Student: The surface this nanobody covers is mostly helical, with nonpolar side chains lying among acidic and polar ones. It belongs to a DUF1311 domain-containing protein from Xanthomonadaceae.

The target sequence is: MKSFTTLLLLLAGAAHADDHWCDLPRAHPLDAAMAVAMEASGGVTVDMHDAQGVAFDGWDAELNRLYRNVMQQFGDGVRAITLRDAQRAWLAWDRAETRSDLAQQAEGGSSGPLMVTALATQRRRARACTLHDMQGEP

The starting nanobody is: QVQLVESGGGLVQPGGSLRLSCVASGFTLSTYTINWFRQAPGKEREFVAGVKGRLGVTYYADSVKGRFTVSRDDAKNTVYLQMNSLKPEDTGVYYCKRAPSYNDPPLWGQGTQVTVSS

Predicted complex (target, then binder):
């Protein structure tokens, strides 16, 4: 039974293999840069905020770039019209989530602003993957 | 040419208030994280307060929380530091800093003197 416990940890480790963005074989440059910047922060709060700011702004720009690429590929048809509607709804939802996160984190000491930023970045990172997967569809 | 210019410093009595301004030129301020630092004579520059990127989330050093407020006016390309209930230990040169980003190194302003004294 002792080998079974070791095997379970190895399988759990394999199941936790790198969360490369969008299941791509390499880490996204934005994720790689964030990891470097957070390590360099050494836990210093202002440097952690700076790293998060860069990551948030980077993923927001990447999201918008991917959206423009997909809209260009879709042209002027119903796919473009419905995707525009979906993206507007996503933006409205994202704003509401940010307000909710701010309200909930107002009671959380100095880590609250870090968490709000992380969640906003995660939402962009996830939406960007959805848009990435739409590229290349004729 | 990119730059940050602080203003609004001065001499004030303990318990008083000042509002500092940091005006950005040559870049759009709201797309960057902007931090305020201060430096008293003979001491290291220390973080005071900041506003993070487009999200606009603010954060503060424990020594100023509840007394200082950072805000941003995107139309004027300006960050403000409202300082209330000023104490002698708040004395120093106040700098605004644009935090580094992927393609941009950090940028410091020249500073504005704040003196809290009877």
């Amino acid at each position: 039974m002792k080998s079974f416990t070791t095997l379970l940890l190895l399988l759990a480790g394999a199941a936790h293999a790198d969360d490369h963005w969008c299941d791509l074989p390499r880490a996204h440059p934005l994720d790689a840069a964030m990891a470097v910047a957070m390590e360099a922060s050494g836990g210093v709060t202002v440097d952690m905020h700076d790293a998060q700011g860069v990551a948030f702004d980077g993923w927001d720009a990447e999201l918008n770039r991917l959206y423009r690429n997909v809209m260009q590929q879709f042209g002027d048809g119903v796919r473009a019209i419905t995707l525009r509607d979906a993206q507007r709804a996503w933006l409205a939802w994202d704003r509401a989530e940010t307000r909710s996160d701010l309200a909930q984190q107002a009671e959380g000491g100095s880590s609250g602003p870090l968490m709000v930023t992380a969640l906003a970045t995660q939402r962009r990172r996830a939406r960007a993957c959805t848009l990435h997967d739409m590229q290349g569809e004729p | 040419q990119v730059q940050l210019v602080e203003s609004g410093g001065g001499l004030v009595q303990p318990g008083g208030s000042l509002r500092l301004s940091c005006v950005a030129s040559g870049f759009t301020l709201s797309t960057y994280t902007i931090n305020w630092f201060r430096q008293a004579p003979g001491k290291e520059r220390e973080f005071v307060a900041g506003v993070k990127g487009r999200l606009g989330v603010t954060y503060y050093a424990d020594s100023v929380k509840g007394r200082f407020t950072v805000s941003r006016d995107d139309a004027k390309n300006t960050v403000y530091l409202q300082m209330n209930s000023l104490k002698p230990e708040d004395t120093g040169v106040y700098y605004c800093k644009r935090a580094p980003s992927y393609n941009d190194p950090p940028l410091w302003g020249q500073g504005t003197q704040v003196t809290v004294s009877s």

How do they meet?

Tutor: The structures and binding changes are all computed, by a model judging predicted interfaces, and none is measured. Numbering runs sequentially along each chain. The binder's CDR2 loop lies across target His49, Phe56, Pro113 and Thr117, while CDR3 reaches target Leu30, Asp50 and Val54. Each mutant is built on the best design so far, the template.

Student: Could Tyr102Leu, in the binder's CDR3, boost affinity for the target?

Tutor: Yes, it is predicted to boost binding. Tyrosine rests against target Leu30, Ala33 and Val54, whereas leucine keeps only Val54. Leucine suits that nonpolar neighbour, but the reduced contact doesn't explain the gain. This mutant becomes the template.

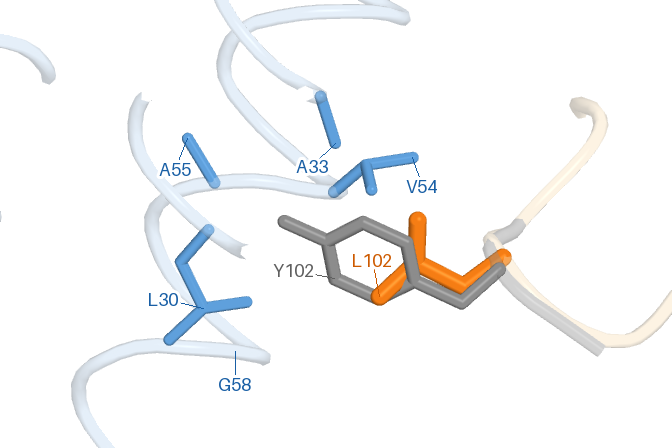
Tyr102Leu, with the old side chain gray, the new one orange, and target residues including Leu30, Ala33 and Val54 blue. Throughout, dashed lines are the polar contacts of just the one model drawn; the discussion ignores those that don't recur across predictions.

Student: Is the mutant with Lys52Leu and Leu55Tyr, both in CDR2, predicted to bind more strongly?

Tutor: No, it is predicted to bind far more weakly. In the template, Lys52 hydrogen-bonds to target His49, Gln52 and Thr117, and Leu55 nestles against target Phe56, Thr117 and Ala120. The mutant cannot be placed reliably on the target. A leucine side chain cannot make those hydrogen bonds, and tyrosine may crowd its patch, but their effects can't be separated.

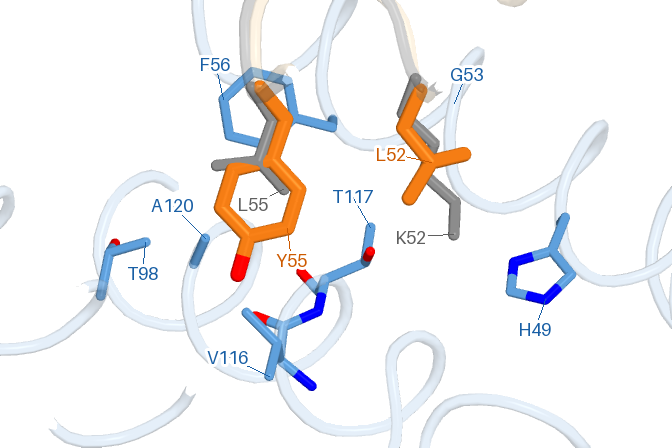
Lys52Leu and Leu55Tyr laid onto the template's pose, near target His49, Phe56, Thr117 and Ala120.

Student: Does Tyr59Thr, also in CDR2, sacrifice binding strength?

Tutor: Yes, a great deal of predicted strength is lost. The tyrosine lies against target His49 and Pro113, and with threonine no convincing binding arrangement emerges. A short, branched side chain probably cannot replace the broad aromatic surface that meets those rings.

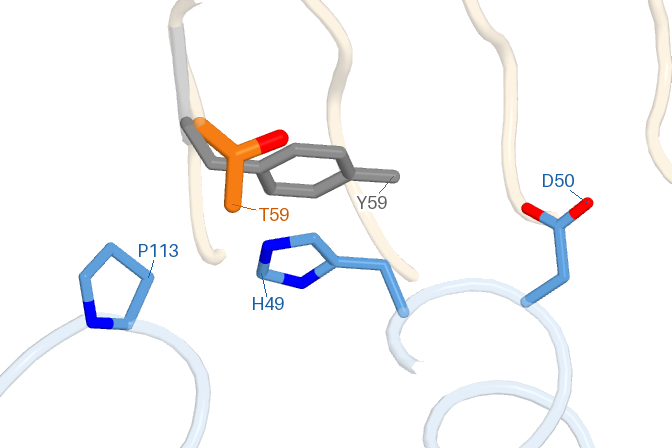
Tyr59Thr superimposed on the template's pose, beside target His49, Asp50 and Pro113.

Student: Is Val57Leu a neutral replacement as far as binding goes?

Tutor: No, it is predicted to be detrimental. This CDR2 valine touches target Pro113, and leucine also reaches the target's Leu102 and Val116. However, binder Lys52 loses its hydrogen bonds to target Gln52 and Thr117. The added bulk may nudge the loop, costing more than the extra packing returns.

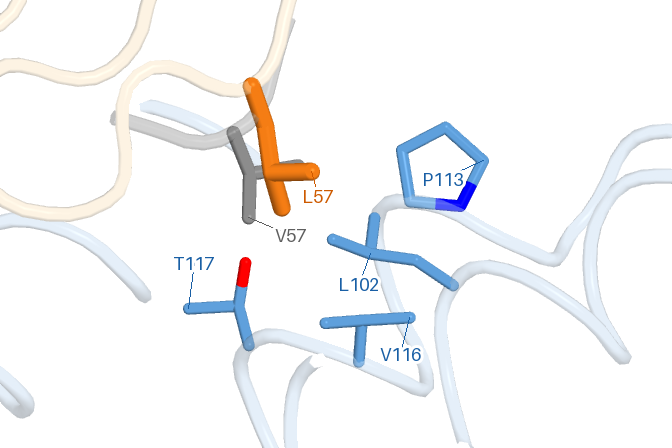
Val57Leu with target Leu102, Pro113, Val116 and Thr117.

Student: Would Leu55Ser disrupt binding to the target?

Tutor: Yes, modelled binding is severely disrupted. Leucine covers the patch formed by target Phe56, Thr117 and Ala120, while the serine mutant finds no dependable fit. Small, polar serine presumably leaves this largely nonpolar surface uncovered.

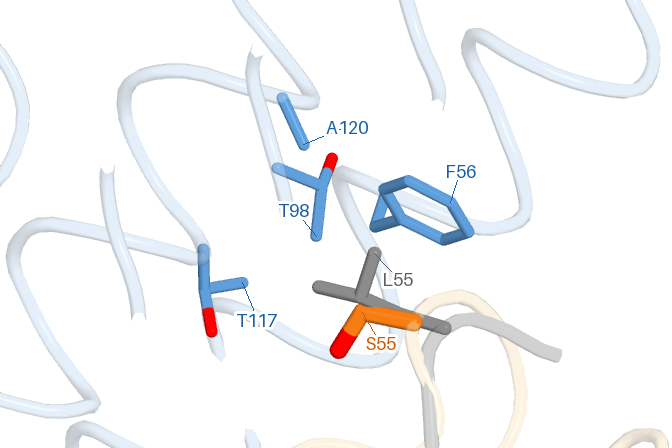
Leu55Ser laid onto the template's pose, with target Phe56, Thr98, Thr117 and Ala120.

Student: With Tyr59Phe and Pro100Ile together, would you call the result a stronger or weaker binder?

Tutor: Weaker, by prediction. Phenylalanine keeps the tyrosine's contacts with target His49 and Pro113. In CDR3, Pro100 only grazes target Asp50 and Val54, and isoleucine just brushes Val54. These small differences don't reveal which replacement is responsible.

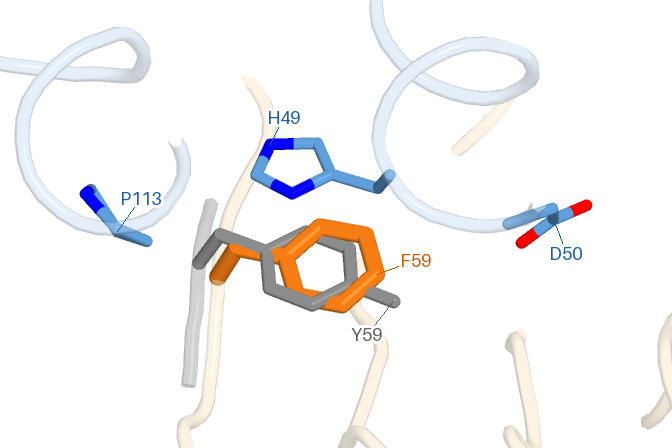
Tyr59Phe in the double mutant, beside target His49, Asp50 and Pro113.

Student: Could Ser101Tyr, in CDR3, boost affinity?

Tutor: No, it is expected to reduce binding sharply. Serine hardly reaches target Val54. Tyrosine presses against both Val54 and target Asp57, but binder Leu102 loses its own packing against Val54. The large ring may be displacing its neighbour, so new contact need not be a net gain.

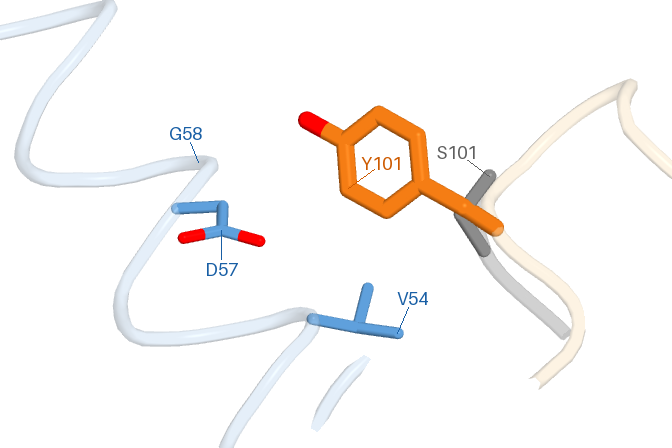
Ser101Tyr with target Val54, Asp57 and Gly58.

Student: Is Tyr59Phe on its own predicted to bind more strongly?

Tutor: No, it appears to bind more weakly in the model, so this replacement could account for the earlier loss alongside Pro100Ile. Either ring meets target His49 and Pro113. The tyrosine hydroxyl therefore seems to matter, though the contacts don't show why.

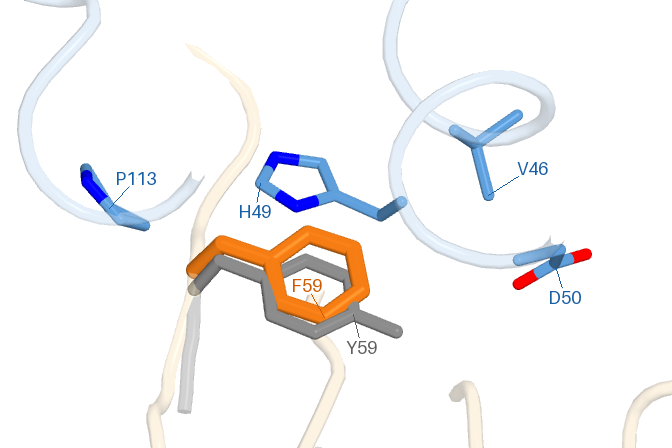
Tyr59Phe alone, with target Val46, His49, Asp50 and Pro113.

Student: Does Leu55Gln sacrifice binding strength?

Tutor: Yes, computed strength falls steeply. Glutamine still touches target Phe56 and Thr117, even adding a hydrogen bond to Thr117, but the contact with target Ala120 goes and the binder shifts position. Together with the serine result, this suggests that the patch needs a nonpolar side chain, and reach alone is not enough.

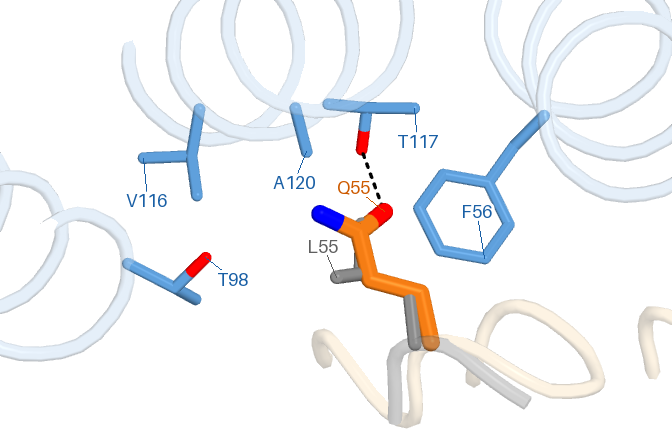
Leu55Gln among target Phe56, Thr98, Val116, Thr117 and Ala120.

Student: Is the combination of Thr58Ile and Lys97Arg neutral for binding?

Tutor: No, it is predicted to be beneficial. Position 58, in CDR2, only skims target Pro113 before and after. In CDR3, Lys97 scarcely meets target Asp50, whereas arginine forms a salt bridge with it. Binder Asn35 loses its hydrogen bond to Asp50, and binder Pro100 takes over from Ala99 in packing there. Binder Arg54 also gains packing against target Phe56, as does binder Val57 against target Val116. Arginine's broad, charged tip pairs well with a carboxylate, making it a plausible cause, but neither replacement is tested alone. Both enter the template.

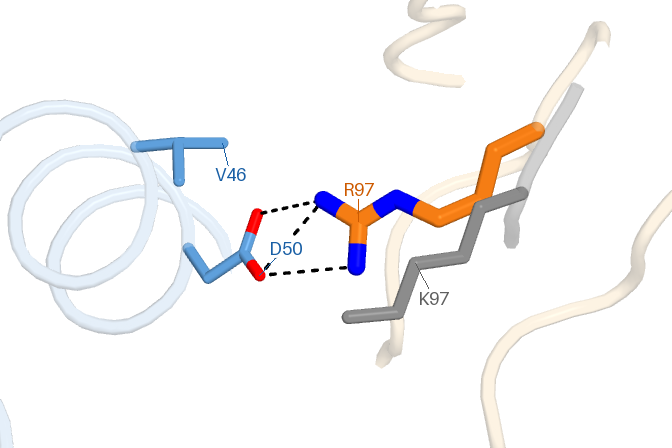
Lys97Arg with target Val46 and Asp50.

Student: Would Leu102Tyr, restoring the binder's original residue, disrupt binding?

Tutor: No, predicted binding looks undisturbed. In this template leucine makes only glancing contact with target Val54, while tyrosine lies against target Leu30, Asp57 and Gly58. The wider contact brings no clear advantage, and leucine's earlier edge seems to depend on the surrounding residues. The template keeps leucine.

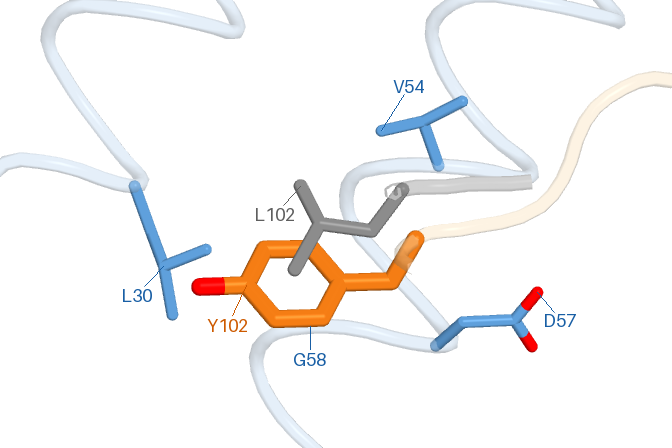
Leu102Tyr with target Leu30, Val54, Asp57 and Gly58.

Student: If Gly53Phe is made in CDR2, is the result a stronger or weaker binder?

Tutor: Stronger, the model predicts. Neither residue has a lasting contact with the target, so the effect is probably indirect, perhaps through the loop's shape once flexible glycine is gone. Binder Lys52 gains a hydrogen bond to the backbone of target His49. Meanwhile, binder Arg54 loses a salt bridge to target Asp57 and sits near the similarly charged target Arg124, so the contacts explain the gain only partly. Phe53 joins the template.

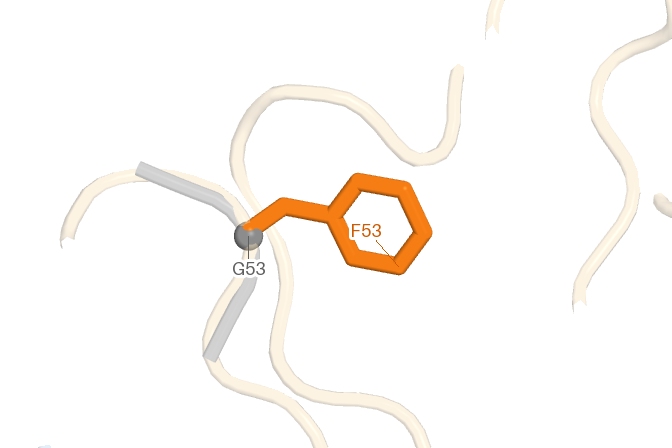
Gly53Phe, with no target residue near enough to be drawn.

Student: Could Arg54Lys together with Arg97Tyr boost affinity?

Tutor: No, the pair is predicted to reduce binding greatly. Lys54 retains the packing against target Phe56 and the salt bridge to target Asp60, without the close approach to target Arg124. Tyr97 touches target Asp50 and hydrogen-bonds to it, but cannot form a salt bridge. Binder Lys52 also loses its bond to the target His49 backbone. Losing the charge at 97 is the likelier cause, although the pairing leaves that unproven.

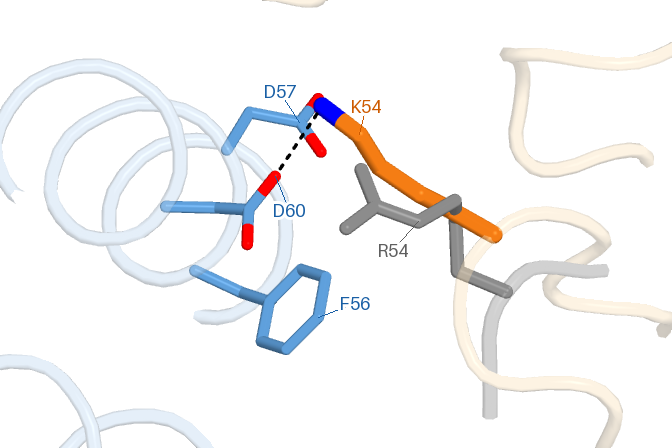
Arg54Lys with target Phe56, Asp57 and Asp60.

Student: Is the Lys52Trp mutant predicted to bind more strongly?

Tutor: No, its modelled binding is much weaker. Lysine hydrogen-bonds to target His49, including its backbone. Tryptophan leans on target Gly53 and Thr117 but gives up His49. Binder Arg54 regains its salt bridge to target Asp57 and clears target Arg124, yet that doesn't compensate. This site seems to need a flexible, positive hydrogen-bond donor more than bulk.

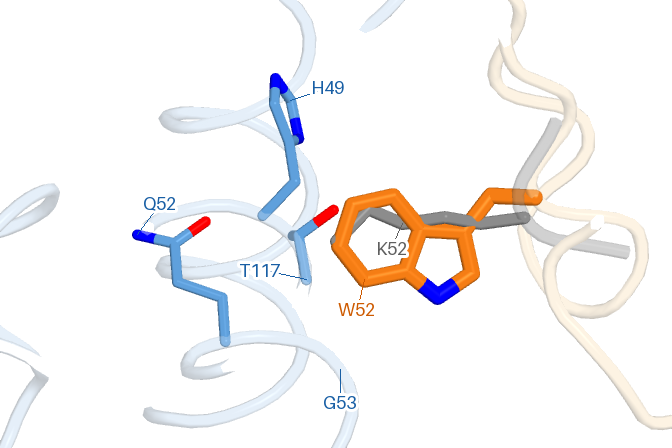
Lys52Trp with target His49, Gln52, Gly53 and Thr117.

Student: Does Lys52Arg sacrifice binding strength?

Tutor: No, predicted strength improves. Arginine keeps the hydrogen bond to the target His49 backbone and the packing against target Thr117. It gives up lysine's other His49 contacts but adds a hydrogen bond to Thr117. Its longer reach and forked tip may span these partners better while preserving the charge. Arg52 is carried into the template.

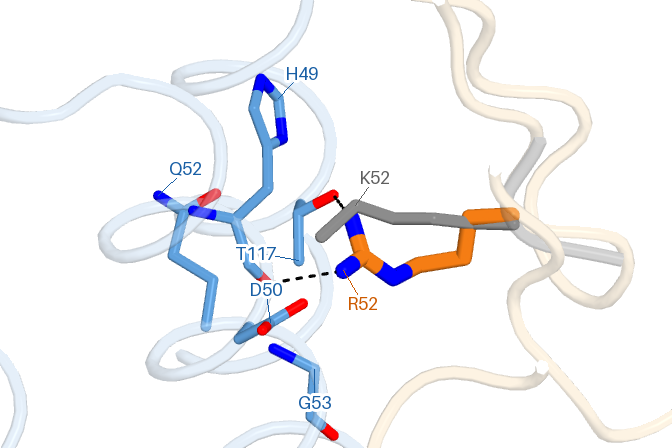
Lys52Arg with target His49, Asp50, Gln52, Gly53 and Thr117.

Student: Is Tyr59Ser neutral as far as binding goes?

Tutor: No, it is predicted to be very detrimental. Serine still touches target Pro113 but loses tyrosine's contact with target His49. As with threonine, removing the ring costs more than removing only the hydroxyl, which suggests that aromatic coverage is this position's main contribution.

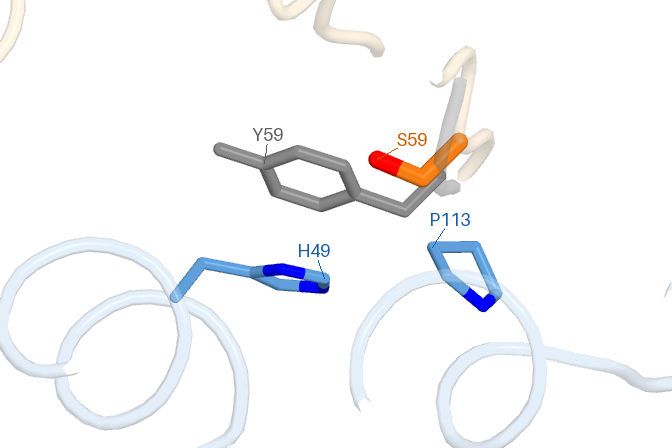
Tyr59Ser with target His49 and Pro113.

Student: Which design comes out best overall?

Tutor: The template carrying Lys52Arg, Gly53Phe, Thr58Ile, Lys97Arg and Tyr102Leu. It is predicted to bind far better than the starting nanobody, and its interface is modelled with confidence.

Its sequence is: QVQLVESGGGLVQPGGSLRLSCVASGFTLSTYTINWFRQAPGKEREFVAGVRFRLGVIYYADSVKGRFTVSRDDAKNTVYLQMNSLKPEDTGVYYCRRAPSLNDPPLWGQGTQVTVSS

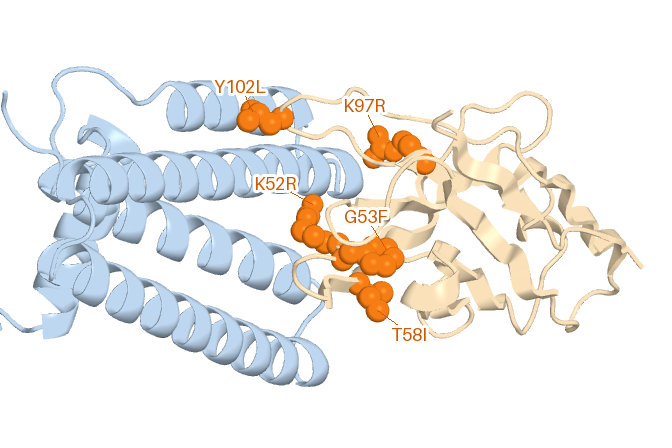
The final complex, with the target pale blue, the binder pale orange, and side chains that differ from the start as orange spheres.

Student: So what does this target want from a binder?

Tutor: The predictions favor closely fitted packing flanked by positive side chains. In CDR2, that means arginine at 52 to link target His49 and Thr117, leucine at 55 for the patch around target Phe56 and Ala120, compact valine at 57 against target Pro113 and Val116, and tyrosine at 59 across target His49 and Pro113. Binder Arg54 and Arg97 pair with target Asp60 and Asp50 respectively, though neither is tested alone, and framework Phe37 and Phe47 cover target Val46. Phenylalanine is favored over glycine at binder position 53, apparently indirectly, while binder position 102 accepts leucine or tyrosine.

On the binder, the predictions argue against polar replacements at 55, small side chains or loss of the hydroxyl at 59, tryptophan at 52, and probably loss of the charge at 97. They also disfavor extra bulk at 57 and 101, where new contacts come at a neighbour's expense.